# Designing a nanobody against a DUF4325 domain-containing protein

The target is a DUF4325 domain-containing protein from the Parcubacteria group.

Target sequence: MGKTFIFNKERRGFYERMFRGINFLNFMIIELKKFGLTLTSRDDGREALAAFKPSLNNVSEHETIEIHFSGVNTFSPSWGDEFITPLFQIFGERLILVDMNNLSVQATINLLERIHKIKFNVA

Starting nanobody, numbered sequentially rather than by an antibody scheme: QVQLQESGGGLVQPGGSLRLSCSASGSFSLLYSMGWYRQALGKQRELVANIIAGILEKYIDSVKGRFTISRDNAKNMVYLQMNSLKPEDTAVYFCNAEEFIGPSRYETKDYWGQGTQVTVSS

Computed backbone of the complex, before any changes:
């Protein structure tokens, strides 16, 4: 289950969710399995982020991004550090991690949180 | 613990170009952004350009298309290429590093260089 961290900024977020169709809400979903099922190479993680850069240039400051781990078999700290960590720097609390049932995903995210002294939002 | 050193300022004619450089030394956490601010005489310091996570470039409207920020992570350098300079670009330019100290993105520590003067004058 995701955290309620967003609700401390809650009046704006609440209204935006309630009137989502009216606001023409922008959120982006990235399915990591599109980059492969075994995500372990640092260079591949860096290239995946670079390939995504044009989409990032069009992101508004209020846009939410969801990272979906469904279908990923292996997810290493090296790959994650080149892809997820920069996205946290850009999106902060608007970065949401989804479908984290895989144990290597959980272990990797926990390690990145410890290394960088940050906390990801998990749905 | 972090030191920022700027270079590349000077006097230039309108329409000219300058390239500012900033080196970062010392110990950071692994997460930081770098950018350029400027302060004209009698005005508040304002953001000029920022590069987040080494990839996402942001500019204020008055410099878009004329200024380019870039970062060399291997050298811990950030640059500001300033083309088509105008008298209103005259200011002290400061390098900034914003280190994320967590756990929130808003929990940060700023580091500043000493500033370098850019003067655009006939």
């Amino acid at each position: 289950m995701g955290k309620t961290f967003i609700f401390n900024k809650e009046r704006r977020g609440f209204y935006e969710r309630m009137f989502r169709g009216i606001n023409f809400l922008n959120f982006m979903i990235i399915e990591l399995k599109k980059f492969g099922l075994t995500l372990t190479s640092r260079d591949d993680g860096r290239e995946a982020l670079a390939a995504f850069k044009p989409s990032l240039n069009n992101v508004s400051e209020h846009e939410t991004i969801e990272i979906h781990f469904s279908g990923v078999n292996t997810f290493s700290p090296s790959w994650g550090d080149e892809f997820i960590t920069p996205l946290f720097q850009i999106f902060g609390e608007r970065l949401i991690l989804v479908d984290m049932n895989n144990l290597s995903v959980q272990a990797t995210i926990n390690l990145l949180e410890r290394i960088h002294k940050i906390k990801f939002n998990v749905a | 613990q972090v030191q920022l050193q700027e270079s590349g300022g000077g006097l230039v004619q309108p329409g000219g170009s300058l390239r500012l450089s900033c080196s970062a030394s010392g110990s950071f956490s692994l997460l930081y952004s770098m950018g350029w601010y400027r302060q004209a005489l009698g005005k508040q310091r304002e953001l000029v350009a920022n590069i987040i996570a080494g990839i996402l470039e942001k500019y204020i409207d008055s410099v878009k298309g004329r200024f380019t920020i870039s970062r060399d992570n291997a050298k811990n350098m950030v640059y500001l290429q300033m083309n088509s300079l105008k008298p209103e670009d005259t200011a002290v330019y400061f390098c900034n590093a914003e280190e994320f100290i967590g756990p929130s993105r808003y929990e940060t520590k700023d580091y500043w260089g000493q500033g370098t003067q850019v003067t655009v004058s006939s």

All structures and binding outcomes here are computed predictions, not measurements.

Step 1. What happens when the starting nanobody, the first parent, receives Leu30→Phe in CDR1 and Arg105→Gln in CDR3? Result: The variant scores below the parent, and neither mutation is kept. Neither design can be placed reliably on the target, so there are no contacts to explain the difference.

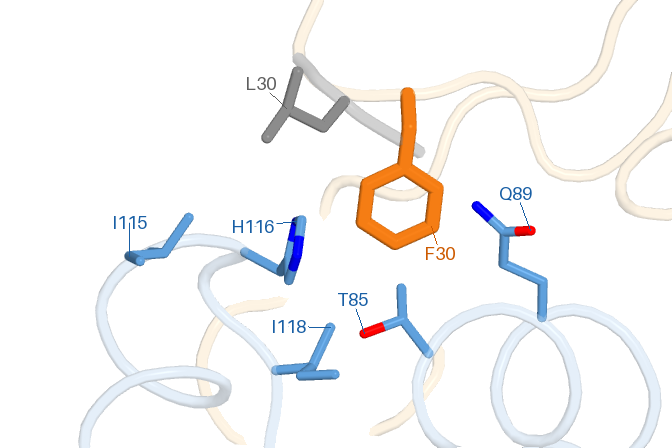
Leu30→Phe near target Thr85, Gln89, His116 and Ile118, with the old side chain gray, the new one orange and target residues blue. In every panel, a dashed line is a polar contact in that particular model; a bond that most other predictions lack is treated as absent in the text.

Step 2. How do Ser104→Arg and Arg105→Gly, neighbors in CDR3, fare together? Result: The pair is computed to be favorable and is carried forward. A defined pose emerges, in which Arg104 lies against target Lys119, hydrogen-bonds to target Asn121 and makes a backbone-to-backbone hydrogen bond with target Glu93. Gly105 only grazes target Phe88, Gly92 and Glu93. Arginine may supply reach while glycine lets the loop approach, though their contributions cannot be separated.

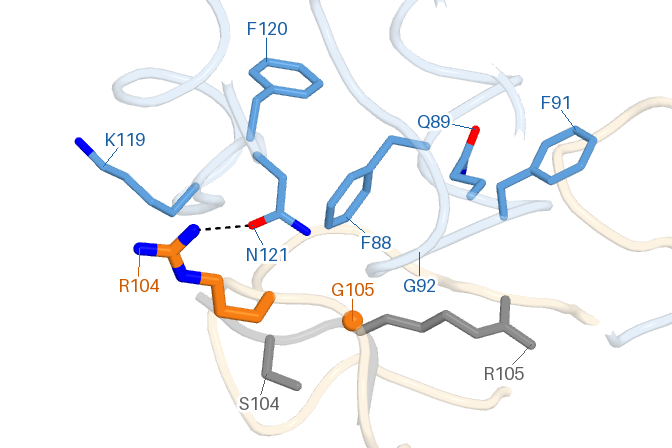
Ser104→Arg and Arg105→Gly with target Phe88, Gly92, Lys119 and Asn121.

Step 3. What follows from Phe100→Tyr and Pro103→Ala, also in CDR3? Result: The variant comes out far ahead in the prediction and becomes the parent. Tyr100 retains the ring's packing against target Phe88 and Gln89, adding contact with Gly92 and a hydrogen bond to the Gln89 backbone. Ala103 preserves proline's contact with target Ile118 and its backbone bond to Lys119. Elsewhere, binder Ile52 meets target Ile90, and binder Gly105 gains a backbone bond with target Glu93. The loop may settle better through either mutation or both.

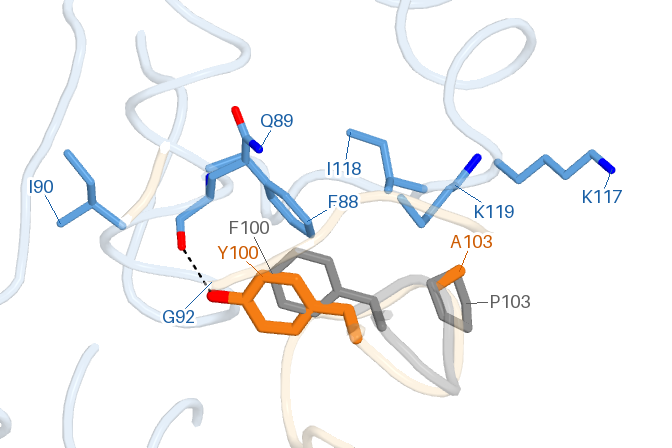
Phe100→Tyr and Pro103→Ala with target Phe88, Gln89, Gly92, Ile118 and Lys119.

Step 4. What is the effect of Leu30→Phe in CDR1 with Ala53→Ser in CDR2? Result: The pair is strongly disfavored by the calculation and is dropped. In the parent, Leu30 nestles among target Thr85, Phe88, Gln89, His116 and Ile118, while Ala53 rests on target Gln89 and Ile90. The variant has no dependable pose. A rigid ring may fit poorly in leucine's place, or serine's hydroxyl may be costly to bury.

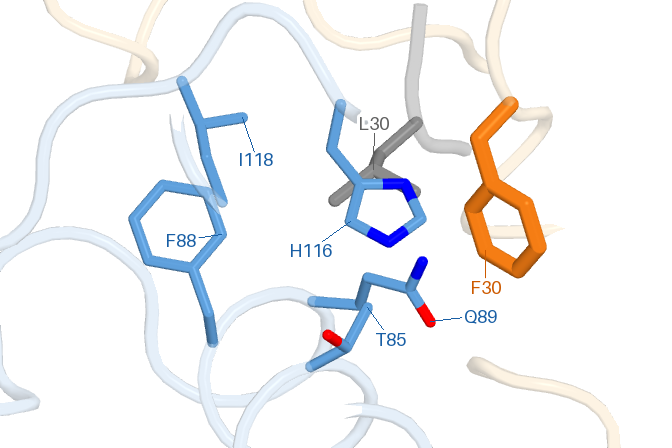
Leu30→Phe among target Thr85, Phe88, Gln89, His116 and Ile118.

Step 5. How does the parent respond to Leu30→Ser in CDR1 and Ile52→Tyr in CDR2? Result: This variant scores far below the parent, which stays. Leu30's packing around target Phe88 and Ile118 and Ile52's contact with target Ile90 give way to an uncertain placement. Serine removes much of a nonpolar side chain and tyrosine adds bulk, so either could be responsible.

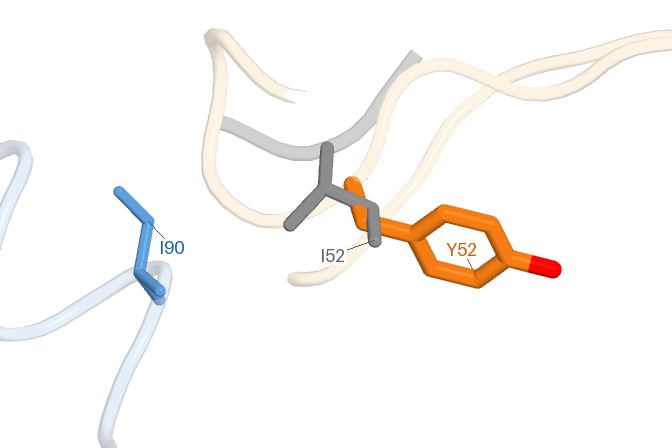
Ile52→Tyr beside target Ile90, with the variant superimposed on the parent's pose.

Step 6. What does Tyr100→Ala do on its own? Result: It is computed to be highly unfavorable, and tyrosine is retained. The parent's ring covers target Phe88, Gln89 and Gly92, with a hydrogen bond to the Gln89 backbone. With only a methyl group there, the nanobody has no well-defined position on the target, suggesting that this large side chain is an anchor.

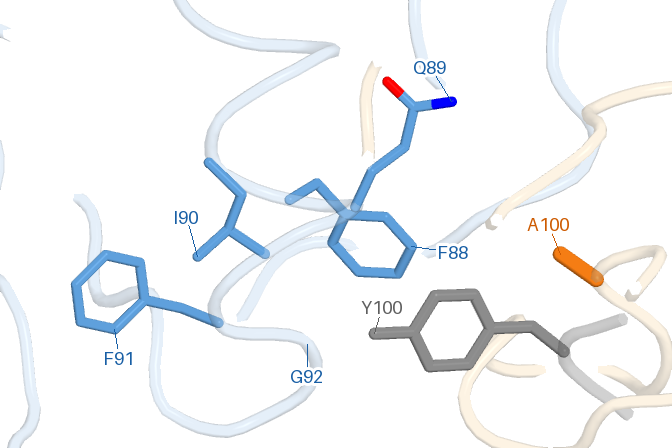
Tyr100→Ala against the target stretch from Phe88 to Gly92.

Step 7. Where do Ile55→Phe in CDR2 and Arg104→Ala in CDR3 leave the design? Result: It comes out far behind in the prediction, so both are discarded. The parent's Ile55 touches target Leu49 and Ile90, and its backbone hydrogen-bonds to target Lys53; Arg104 reaches target Lys119 and Asn121. No reliable arrangement remains in the variant. Crowding by phenylalanine and loss of arginine's reach are both plausible causes.

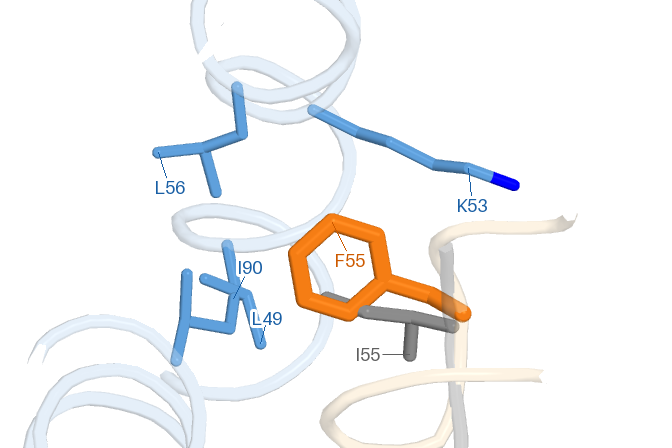
Ile55→Phe near target Leu49, Lys53, Leu56 and Ile90, with the variant overlaid on the parent's pose.

Step 8. How does Ile52→Tyr fare alone? Result: The calculation strongly disfavors it, and the parent stands. Isoleucine makes a compact aliphatic contact with target Ile90, whereas the tyrosine variant cannot be placed with confidence. The site probably has little room for a long aromatic side chain. This mutation could account for step 5 by itself, leaving the effect of Leu30→Ser unresolved.

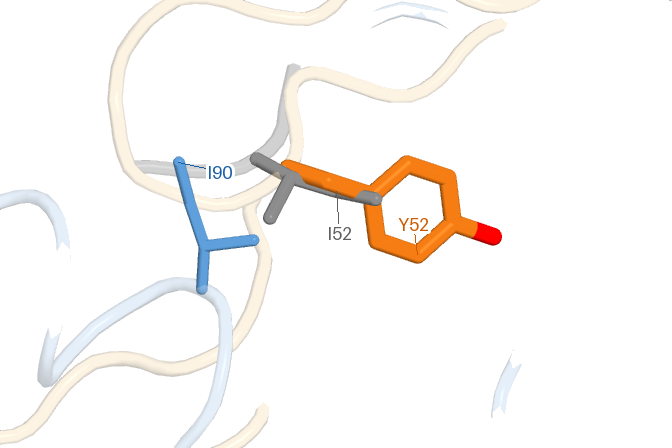
Ile52→Tyr and target Ile90, with the variant placed in the parent's pose.

Step 9. What comes of Ile52→Val in CDR2 with Gly105→Ala in CDR3? Result: The pair scores far below the parent and is not kept. Val52 still contacts target Ile90. Ala105 presses against target Phe88 and Gly92 but lacks glycine's backbone hydrogen bond with target Glu93. Even a methyl group may disturb that close backbone approach, although the shorter side chain at binder position 52 may also contribute.

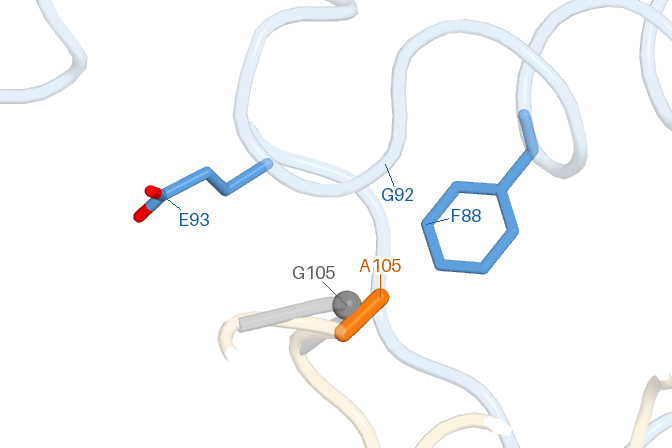
Gly105→Ala beside target Phe88, Gly92 and Glu93.

Step 10. What is the effect of Tyr32→Arg in CDR1? Result: It is favored by the calculation and joins the parent. Tyrosine only brushes target Gln89 and Ile90, while arginine hydrogen-bonds to the backbone of both. These residues lie near a helix end, where exposed carbonyl oxygens probably suit arginine's hydrogen-bond donors. The gain comes despite the nearby positive charge of target Arg94 and the loss of binder Leu30's contact with target Ile118.

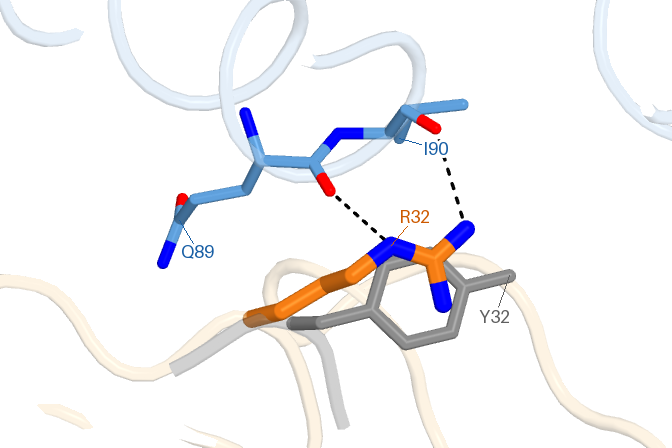
Tyr32→Arg beside target Gln89 and Ile90.

Step 11. What happens with Arg32→Val at the same position? Result: Valine comes out far behind in the prediction, so arginine stays. The hydrogen bonds to target Gln89 and Ile90 vanish, leaving a faint contact with Gln89. In CDR3, Ala103 loses its hold on target Ile118 and Lys119, and Gly105 its bond to target Glu93. New packing by binder Leu30 and Tyr106 does not compensate. Valine is short and has no side-chain donor, which likely explains the local loss.

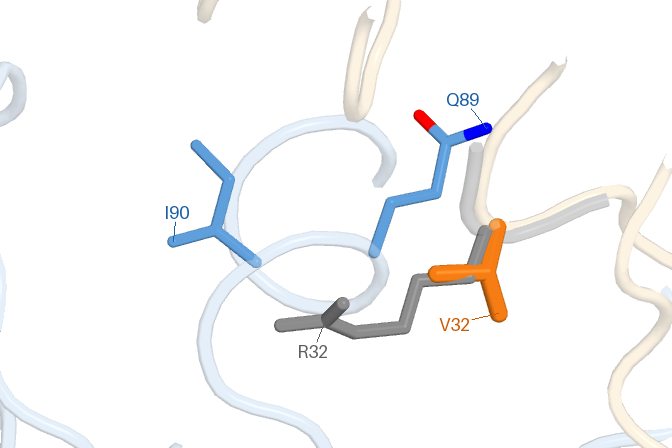
Arg32→Val beside target Gln89 and Ile90.

Step 12. How do Tyr100→Met and Gly105→Tyr perform in CDR3? Result: They are computed to be unfavorable and are left out. Met100 still lies against target Phe88 and Gln89, but gives up the contact with Gly92 and the hydrogen bonds that this parent's tyrosine makes to all three backbones. Tyr105 loses the bond to target Glu93 and hardly reaches Ile90. Binder Arg32 and Ile52 also lose contacts with target Ile90, suggesting a wider shift that either mutation could cause.

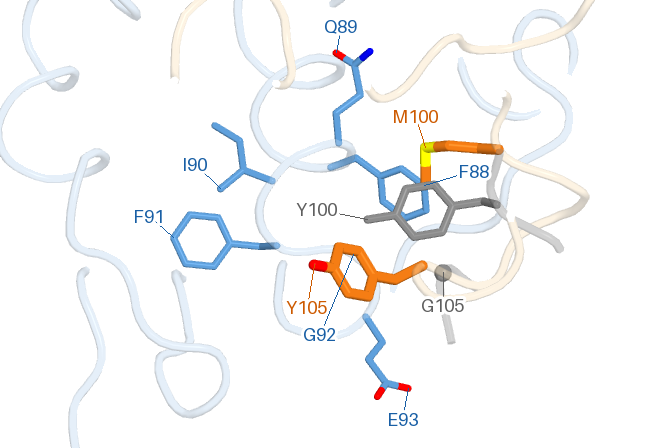
Tyr100→Met and Gly105→Tyr along the target stretch from Phe88 to Glu93.

Step 13. What does Tyr100→Phe do by itself? Result: It scores about level with the parent, which keeps tyrosine. Phenylalanine maintains packing against target Phe88 and Gln89 without the hydrogen bonds or the Gly92 contact. Meanwhile binder Leu30, Ala103 and Arg104 gain contacts with target Ile118, Lys119 and Glu93, respectively. Taken with step 6, this suggests that the ring matters more than the hydroxyl, and it cautions against crediting step 3 to tyrosine alone.

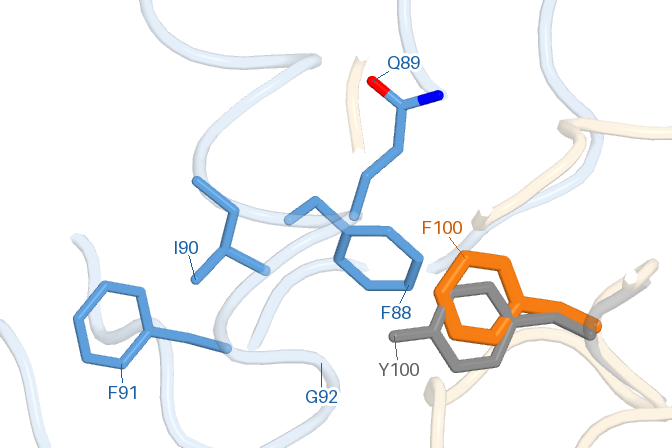
Tyr100→Phe against the target stretch from Phe88 to Gly92.

Step 14. What follows from Ser29→Gly in CDR1 and Tyr106→Arg in CDR3? Result: The variant scores above the parent and replaces it. Arg106 lies against target Glu93, as tyrosine does, and adds a salt bridge to it. Binder position 29 stays peripheral, skimming target His116 and now Lys117. Binder Leu30 regains target Ile118, and binder Arg104 picks up its backbone bond with Glu93 again. Charge pairing is a plausible explanation, but neither mutation is tested alone.

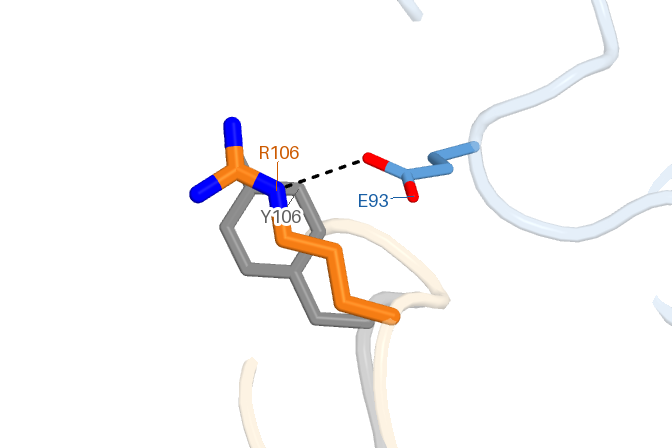
Tyr106→Arg beside target Glu93.

Step 15. How does the design respond to Leu30→Glu in CDR1 and Ile52→Arg in CDR2? Result: The combination is heavily disfavored by the calculation and is set aside. The parent's Leu30 sits against a target patch that includes Phe88 and Ile118, and its Ile52 against target Ile90; the variant finds no convincing pose. Both mutations put charges at largely nonpolar contacts, where shedding water is likely to be costly.

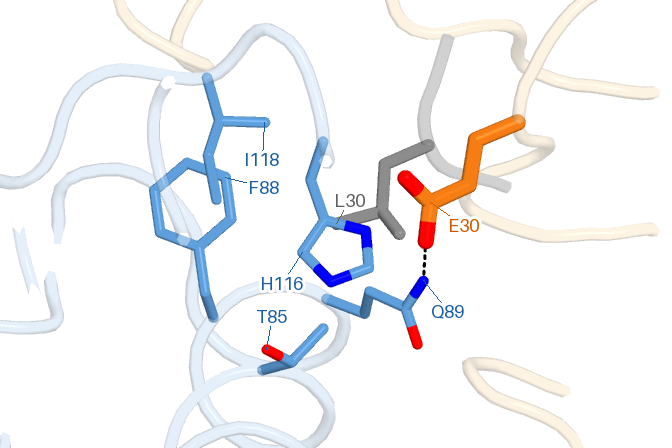
Leu30→Glu among target Thr85, Phe88, Gln89, His116 and Ile118.

Step 16. What comes of Gly105→Leu with Arg106→Tyr in CDR3? Result: The pair is computed to be very unfavorable, and the parent is unchanged. Leu105 makes no consistent contact, and Tyr106 touches target Glu93 without a salt bridge. The backbone bonds from binder positions 104 and 105 to Glu93 disappear, as does binder Tyr100's contact with target Gly92. Added bulk and lost charge may both loosen this part of the interface.

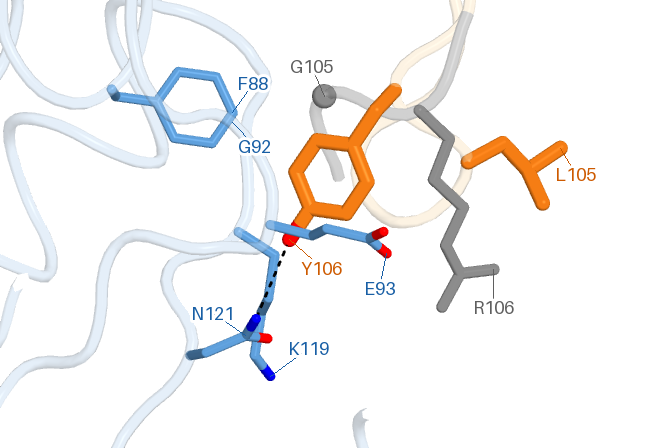
Gly105→Leu and Arg106→Tyr near target Phe88, Gly92 and Glu93, with the parent overlaid on the variant's pose.

Step 17. What happens with Arg104→Glu and Gly105→Tyr in CDR3? Result: The variant comes out far behind in the prediction and is not adopted. Glu104 loses arginine's contacts with target Lys119, Phe120 and Asn121 and brings a negative charge close to target Glu93. Tyr105 leans on target Phe88, Ile118 and Lys119 and hydrogen-bonds to the Lys117 backbone. However, both positions lose their backbone bonds to Glu93, and binder Ala103 loses its contacts with Ile118 and Lys119. Repulsion and a displaced loop probably outweigh the new packing.

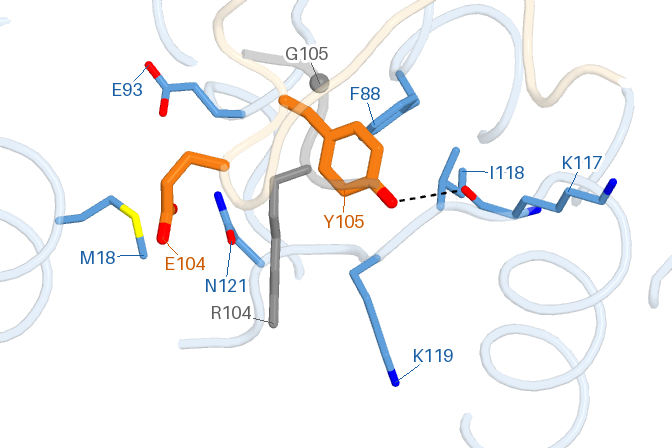
Arg104→Glu and Gly105→Tyr with target Phe88, Glu93, Lys117, Ile118, Lys119 and Asn121.

The best design overall is the one from step 14, carrying Ser29→Gly, Tyr32→Arg, Phe100→Tyr, Pro103→Ala, Ser104→Arg, Arg105→Gly and Tyr106→Arg. It scores far above the starting nanobody, and its interface is predicted with confidence.

Final sequence: QVQLQESGGGLVQPGGSLRLSCSASGSFGLLRSMGWYRQALGKQRELVANIIAGILEKYIDSVKGRFTISRDNAKNMVYLQMNSLKPEDTAVYFCNAEEYIGARGRETKDYWGQGTQVTVSS

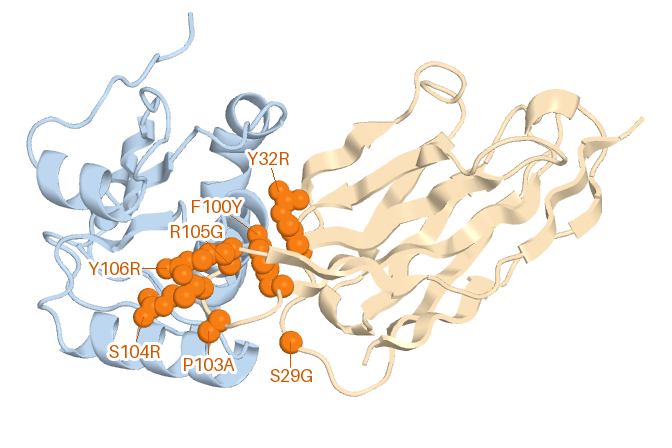
The whole final complex, with the target pale blue, the nanobody pale orange and side chains that differ from the start as orange spheres.

What does this target want from a binder? The predictions favor nonpolar coverage of the target helix around Phe88, Gln89 and Ile90. Binder Leu30 spans from this helix to target His116 and Ile118, while binder Ile52, Ala53, Ile55 and Leu56 gather around target Ile90. An aromatic ring is preferred at binder position 100, with tyrosine and phenylalanine about equal, and arginine at position 32 supplies hydrogen bonds to the helix backbone.

In CDR3, the predictions favor a loop that bonds backbone to backbone with target Glu93 and Lys119. That arrangement has a small residue at binder position 103, arginine at 104 reaching toward target Asn121, glycine at 105, and arginine at 106 pairing with target Glu93.

The clearest things to avoid in the binder are tyrosine at 52, alanine at 100 and valine at 32, each strongly disfavored on its own. Replacing Leu30 or Gly105, enlarging Ala53 or Ile55, and removing the positive charge at 104 or 106 are also disfavored, though only as parts of paired mutations, so their individual costs remain uncertain.